# Nanobody mutations at the surface of the Pam3 baseplate plug protein

The surface covered by this nanobody comprised a short helical stretch, neighbouring strands and loops, and both chain ends of the cyanophage baseplate Pam3 plug gp18 domain-containing protein. All structures and effects described here were predicted computationally, and none was checked by experiment.

Target sequence: MQAINLNPVPNQSIAFNVDGAYWQVHLFQSLAFVCADVTRNGVALVTGVRCFVGQPLIPYSYLSEPNFGNFVFDNEVDWRNFGTSCNLFYLEKKETEQFELLRLNGGASTV

Starting nanobody: QVQLVESGGGLVQPGRSLRLSCAASGYILFGRYMAWYRQAPGKQRELVASIFLSFLIYYADSVKGRFTISRDNGKNTVYLQMNSLKPEDTAVYYCNVNFGEYWGQGTQVTVSS

Predicted structure:
């Protein structure tokens, strides 16, 4: 997994290499939400997805057996807190699967 | 080379508290899966608590409400706060990183009167 360097601004486009691919992420405030556009190796995977804590940005339901990971925010999504209390992580495929398994088993529940 | 060093174990009386630490070197813990396991004599190693990112936290039913896992990214360290200790908590406690990829050497916790 790798932390993605974000600036505390309401609109940014970042490009980086991770997990053997070239990624482009556009994060922008739209009304009450931060939204994301995600592109991998020039292919748009999502456009205008609302960002919430613990919710992977890329919906794998349409992607049969993807060989890449996903992005997750580790705290309440607020552009003012990017790079401090709100961080974006790239999780490799195995890490994404393990994260989802833990999430489905209520690992984020009480206490 | 990756090293995980547990500390903070010891002999304590029932009802007292201990704080375990797992410090990493050669590996940045930030956001990564961290778990505390324990192994009592003659028993299988069991998951006690885990944390993934800053929010996805798990506790075994036997420790829920008594133990708290946390991390300090600035110190590259994960903690286990163990309150209201019972004799049943007596074990060697191991820190684990990244779903079993790295393990510490363990720290002994003994709870007896």
């Amino acid at each position: 997994m790798q932390a993605i360097n974000l600036n505390p601004v309401p609109n940014q486009s970042i490009a980086f290499n991770v997990d053997g691919a070239y990624w482009q992420v556009h994060l922008f405030q739209s009304l009450a939400f931060v939204c994301a556009d995600v592109t991998r190796n020039g292919v748009a995977l999502v456009t205008g997805v609302r960002c919430f804590v613990g919710q992977p940005l890329i919906p794998y339901s349409y992607l049969s057996e993807p060989n890449f990971g996903n992005f997750v925010f580790d705290n309440e999504v607020d552009w003012r807190n990017f790079g401090t209390s709100c961080n974006l992580f790239y999780l490799e495929k195995k890490e994404t699967e393990q994260f989802e398994l833990l999430r489905l088993n209520g690992g984020a529940s009480t206490v | 080379q990756v090293q995980l060093v547990e500390s903070g174990g010891g002999l304590v009386q029932p009802g007292r508290s201990l704080r375990l630490s797992c410090a990493a070197s050669g590996y940045i813990l930030f956001g990564r899966y961290m778990a505390w396991y324990r192994q009592a004599p003659g028993k299988q190693r069991e998951l006690v608590a885990s944390i993934f990112l800053s929010f996805l936290i798990y506790y075994a039913d036997s420790v829920k409400g008594r133990f708290t896992i946390s991390r300090d990214n600035g110190k590259n360290t994960v903690y286990l706060q163990m309150n209201s200790l019972k004799p049943e908590d007596t074990a060697v406690y191991y820190c684990n990183v990244n779903f079993g990829e790295y393990w510490g050497q363990g720290t002994q916790v003994t709870v007896s009167s």

Numbering is sequential along each chain and follows no antibody scheme. All mutations were in the binder. Each design was built on, and compared with, the best so far, called the reference, whose mutations were carried forward.

## CDR1 and CDR2 against the helix and strands

Design 1 carried Y33M+F52D. Binder Y33 had rested on target L102, and F52 on target M1, F99 and L102. Predicted binding was greatly reduced, and the nanobody could not be placed reliably. A charge facing hydrophobic residues was a plausible cause, although the two mutations were not separated.

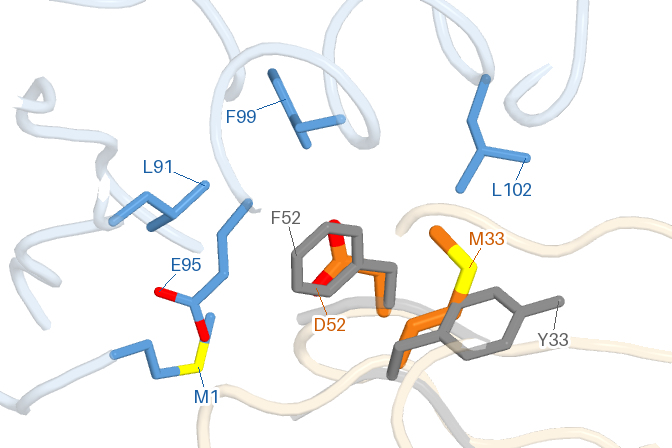
Y33M+F52D laid onto the reference pose, with old side chains gray, new ones orange, and target M1, L91, E95, F99 and L102 blue. Each close-up shows one of several predicted models, with close polar atoms joined by dashes; the text goes by what most predictions agree on, which may be fewer bonds.

In design 2, I28D+F30G replaced an isoleucine without a lasting partner and a ring lying against target A3, N87 and F89. Predicted binding was essentially unchanged, and the reference stayed. G30 lost those contacts, perhaps offset by a new hydrogen bond from binder S50 to the target G107 backbone.

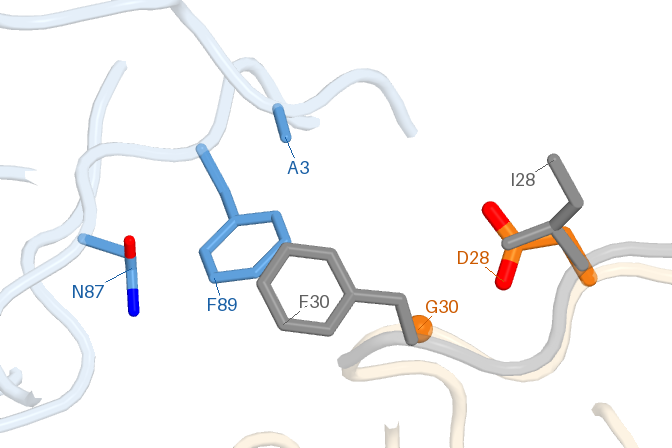
I28D+F30G with target A3, N87 and F89.

Design 3 combined F52N+F55L+Y58Q. Besides the F52 contacts, this involved F55, which covered target V53, G54, D74 and F99, and Y58, which grazed target G107. It scored far below the reference and gave no dependable binding geometry, possibly because two rings had left the hydrophobic patch.

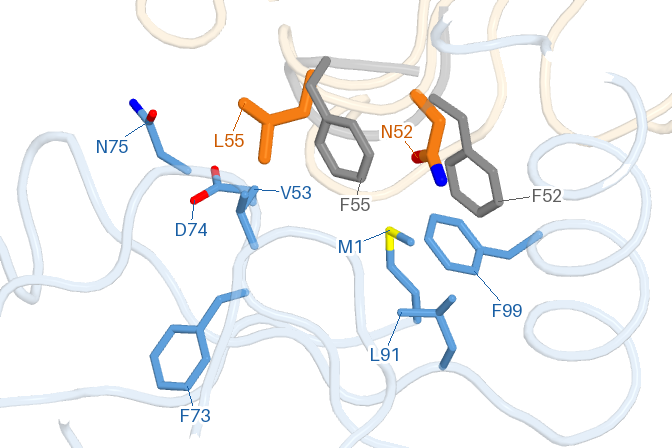
F52N+F55L laid onto the reference pose near target M1, V53, D74 and F99.

Design 4, M34S, changed a CDR1 residue with no persistent target contact. Predicted affinity increased, and this became the reference. S34 had no steady partner either, so the contacts did not explain the gain.

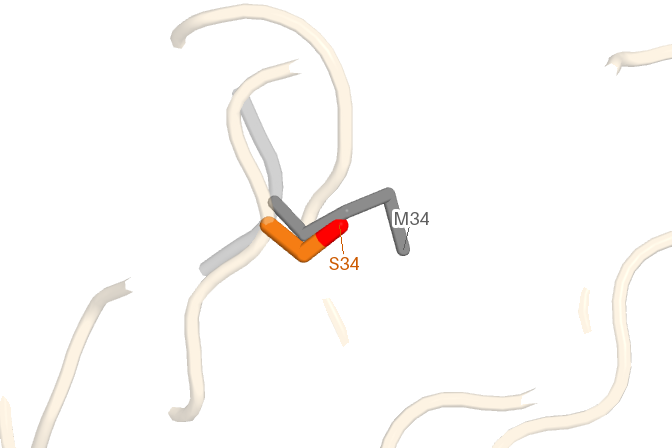
M34S, with no target residue near enough to draw.

Design 5 introduced F52D alone, at the ring touching target M1, F99 and L102. Predicted binding was much weaker, with no reliable placement. This mutation was thus sufficient for a large loss, probably because burying a carboxylate strips away its water without supplying polar partners.

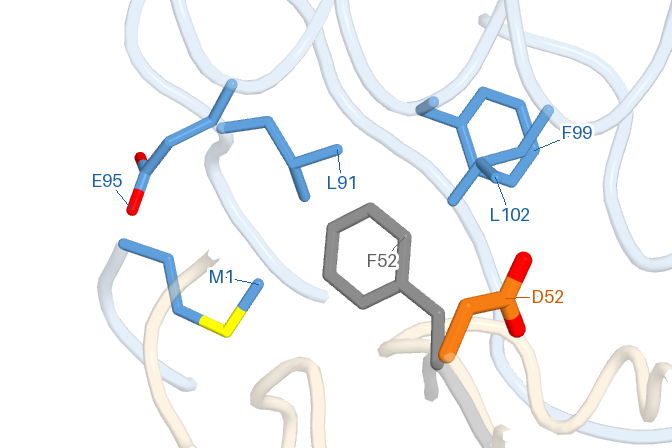
F52D laid onto the reference pose beside target M1, F99 and L102.

## The flanking CDR3 and CDR1 contacts

Design 6 carried I57V+F99D. Binder I57 had no stable contact, while binder F99 in CDR3 leaned on target Q98 and L102. Predicted affinity decreased sharply. V57 remained unengaged, D99 only brushed Q98, and contacts shifted elsewhere, with binder F30 leaving target N87. Lost cover over the helix seemed the likelier cause.

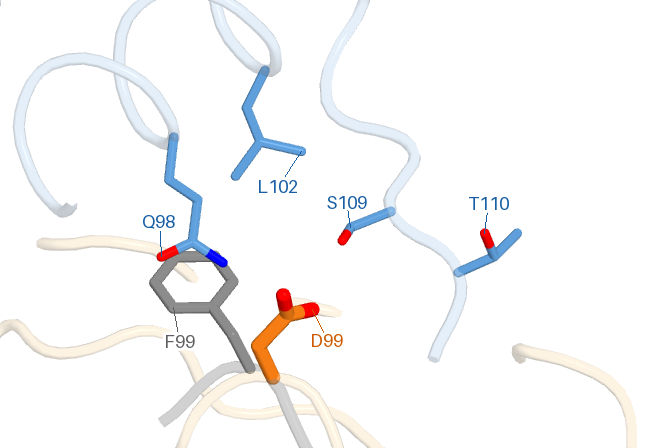
F99D with target Q98, L102, S109 and T110.

In design 7, G31Y added a ring where glycine had lightly touched target M1 and F89. The design scored below the reference. Y31 lay against target F89 and CDR2 gained some contacts, but binder F30 and S54 lost packing against target N87 and D74, respectively. The added bulk may have displaced its neighbours.

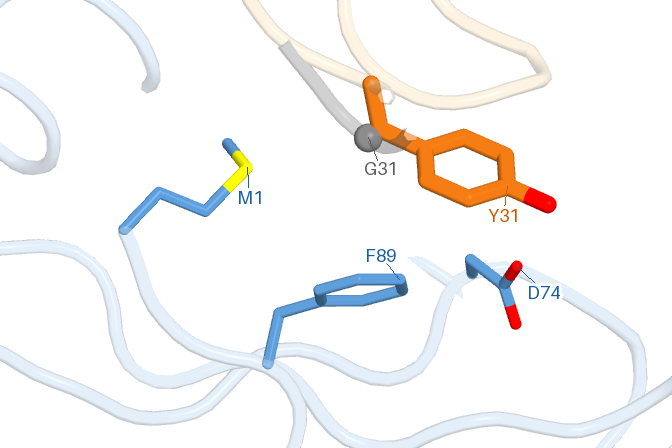
G31Y with target M1, D74 and F89.

## CDR2 and its neighbours around target D74 and F99

Design 8 combined F52M+L53F+S54T. F52 had contacted target M1, F99 and L102, L53 had met target V72, F89 and F99, and S54 had hydrogen-bonded to target D74. Predicted binding was improved, and all three mutations joined M34S in the reference.

M52 kept target F99 and L102, while F53 added target M1, D74 and L91 to the leucine's partners. T54 bonded to the D74 backbone, including a main-chain pairing, and rested on target N75. Binder L56 also reached target G107. Fuller hydrophobic packing and backbone pairing probably contributed, but no single mutation could be credited.

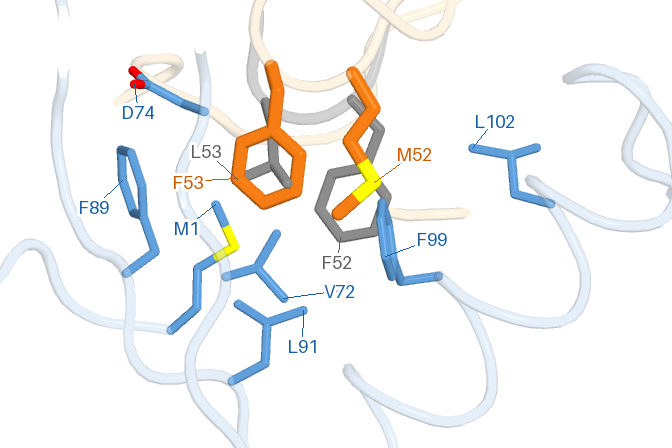
F52M+L53F among target M1, V72, D74, F89, L91, F99 and L102.

Design 9, M52V+T54N, altered the methionine on target F99 and L102 and the threonine at target D74 and N75. Predicted binding was markedly weaker. V52 retained only F99, N54 made no lasting contact, and binder F53 and F55 lost target L91 and F99, respectively. New CDR1 and CDR3 contacts apparently could not make up for valine's shorter reach and the missing backbone bonds.

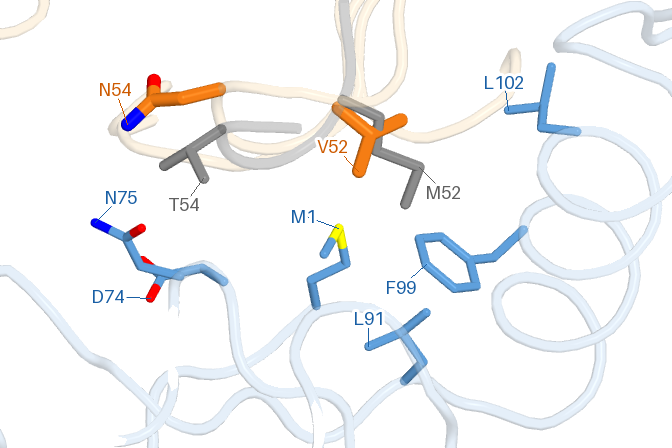
M52V+T54N with target D74, N75, F99 and L102.

In design 10, F30L+F55V+F99R replaced three binder rings: F30 on target N87 and F89, F55 on the patch around target V53, and F99 on target Q98 and L102. The combination was expected to hurt badly. No trustworthy complex emerged, perhaps because all three CDRs lost aromatic packing together.

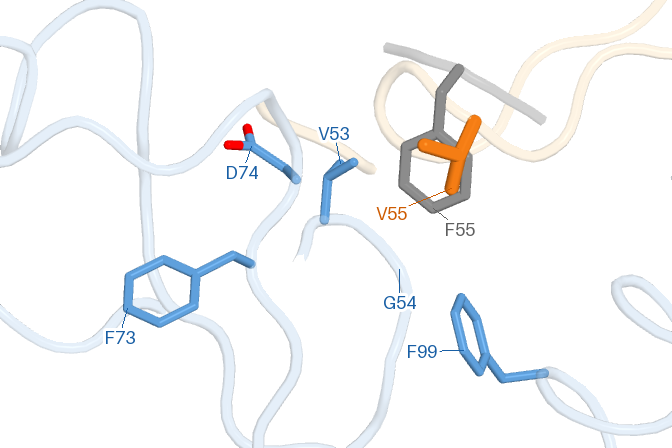
F55V with target V53, G54, F73, D74 and F99.

## The target's C-terminal tail and the adjoining patch

Design 11, Y58F, removed the hydroxyl from a ring lying on target G107 and A108. It scored about level with the reference and was not adopted. F58 kept both contacts, suggesting that the hydroxyl mattered little, and binder T54 gained packing against target D74.

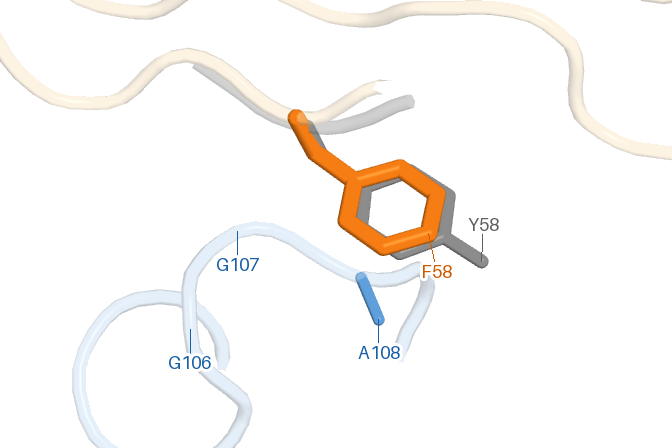
Y58F beside target G106, G107 and A108.

Design 12 carried R32Y+F55L+L56V. R32 had hydrogen-bonded to the target M1 backbone, F55 had covered the target V53 patch, and L56 had touched target F99, L102, R103 and G107. Predicted affinity decreased steeply, and the binding orientation became uncertain. Smaller CDR2 side chains may have left gaps, although R32Y could also have contributed.

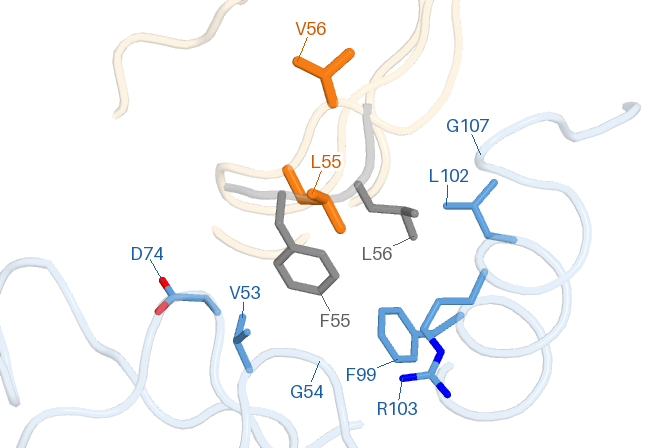
F55L+L56V laid onto the reference pose near target V53, F99, L102 and R103.

In design 13, F53H+N96D changed the ring contacting target M1, V72, D74, F89, L91 and F99, and an asparagine that skimmed target V111. Predicted binding was severely reduced, without a convincing docked arrangement. Histidine may have been too polar for this largely hydrophobic site, but its effect was not separated from the added charge.

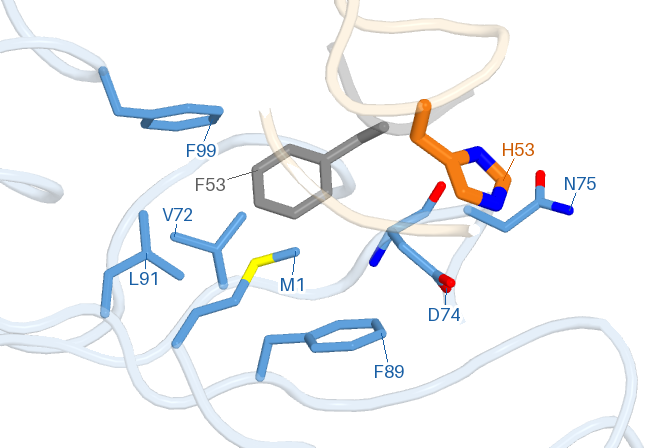
F53H among target M1, V72, D74, F89, L91 and F99.

Design 14, F55Y, added a hydroxyl to the ring over target V53, G54, D74 and F99. Predicted affinity hardly changed, so the reference was retained. Y55 preserved those contacts and hydrogen-bonded to the target F73 backbone, while binder L56 lost target G107. The new bond may only have repaid the cost of desolvating the hydroxyl.

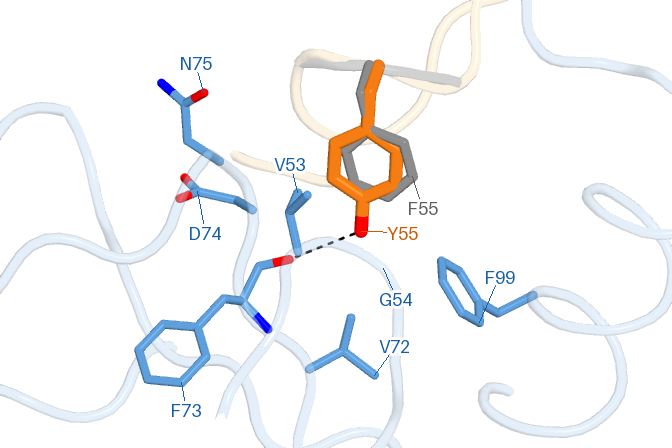
F55Y with target V53, G54, F73, D74 and F99.

## The rim of the interface and the target's chain ends

Design 15 combined F30S+Y58L+G100M. F30 had lain on target N87 and F89, Y58 on target G107 and A108, and G100 had grazed target V111. It scored well below the reference. S30 scarcely reached F89, L58 moved to target G106, and M100 found no steady partner. Binder S50 and L56 lost their hold on G107, and M52 lost target L102, suggesting a loosened grip along the helix and tail.

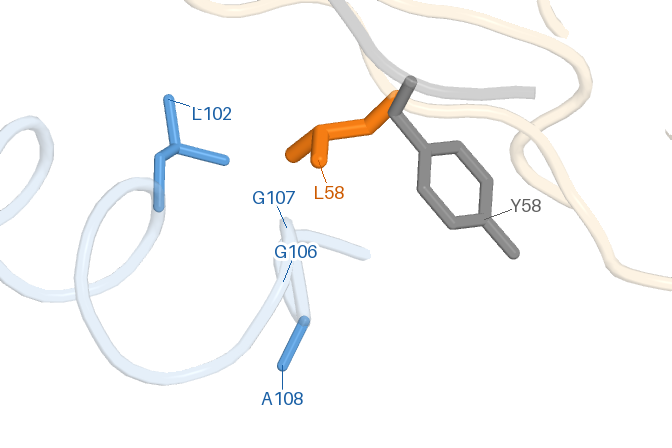
Y58L with target L102, G106, G107 and A108.

Design 16, F55S+F99I+G100A, replaced the ring at the target V53 patch, the ring on target Q98 and L102, and the glycine near target V111. Predicted binding was far weaker, and the complex could not be modelled with confidence. As in the other designs lacking a ring at binder position 55, accompanying mutations left the cause uncertain.

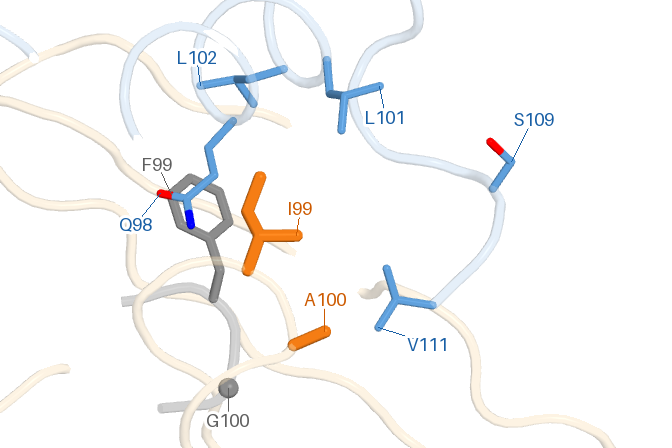
F99I+G100A with target Q98, L101, L102, S109 and V111.

In design 17, R32S+N96V exchanged the arginine bonded to the target M1 backbone and the asparagine at the edge of target V111. Predicted binding was stronger, and this became the reference. S32 and V96 only brushed M1 and V111, respectively, but binder framework residue Y37 gained a hydrogen bond to the V111 backbone. Binder F30 and T54 gained packing on target A3 and D74, respectively, while L56 lost target G107. The benefit may therefore have been indirect, and could not be assigned to either mutation.

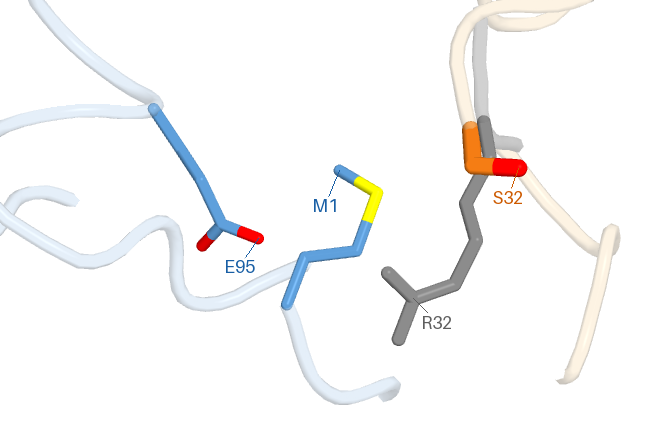
R32S with target M1 and E95.

## The complete interface

Design 17 was the best overall, carrying R32S+M34S+F52M+L53F+S54T+N96V. It scored far above the starting nanobody, and its interface was predicted with confidence.

Final nanobody: QVQLVESGGGLVQPGRSLRLSCAASGYILFGSYSAWYRQAPGKQRELVASIMFTFLIYYADSVKGRFTISRDNGKNTVYLQMNSLKPEDTAVYYCVVNFGEYWGQGTQVTVSS

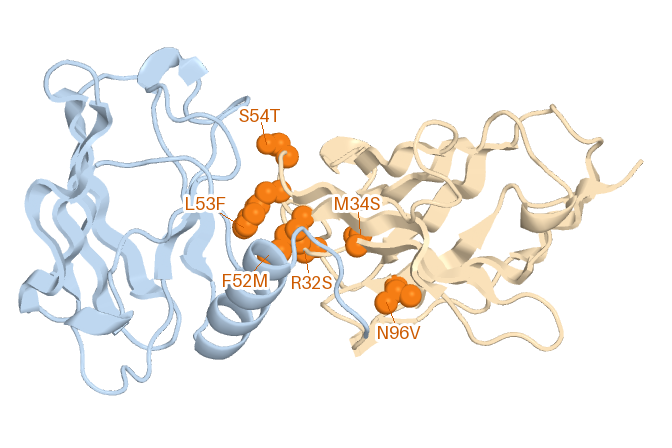
The final complex, with the target pale blue, the binder pale orange, and side chains differing from the start as orange spheres.

The predictions favored a hydrophobic CDR2 gathered around target F99. On the binder, this meant methionine or phenylalanine at 52, phenylalanine at 53 against the strands, phenylalanine or tyrosine at 55, and leucine at 56, with T54 paired to the target D74 backbone. Binder Y33 and F99 covered the helix, an aromatic ring at 58 lay along the tail, and binder S50 and Y37 bonded to the tail's backbone. Away from this core, the predictions favored serine at binder position 34 and the pairing of S32 with V96, while F30 was dispensable in one design.

They disfavored aspartate at binder position 52 and tyrosine at 31. They also disfavored combinations that shortened residue 52, made 53 polar, or removed the rings at 55, 58 or 99, although those changes were never examined singly.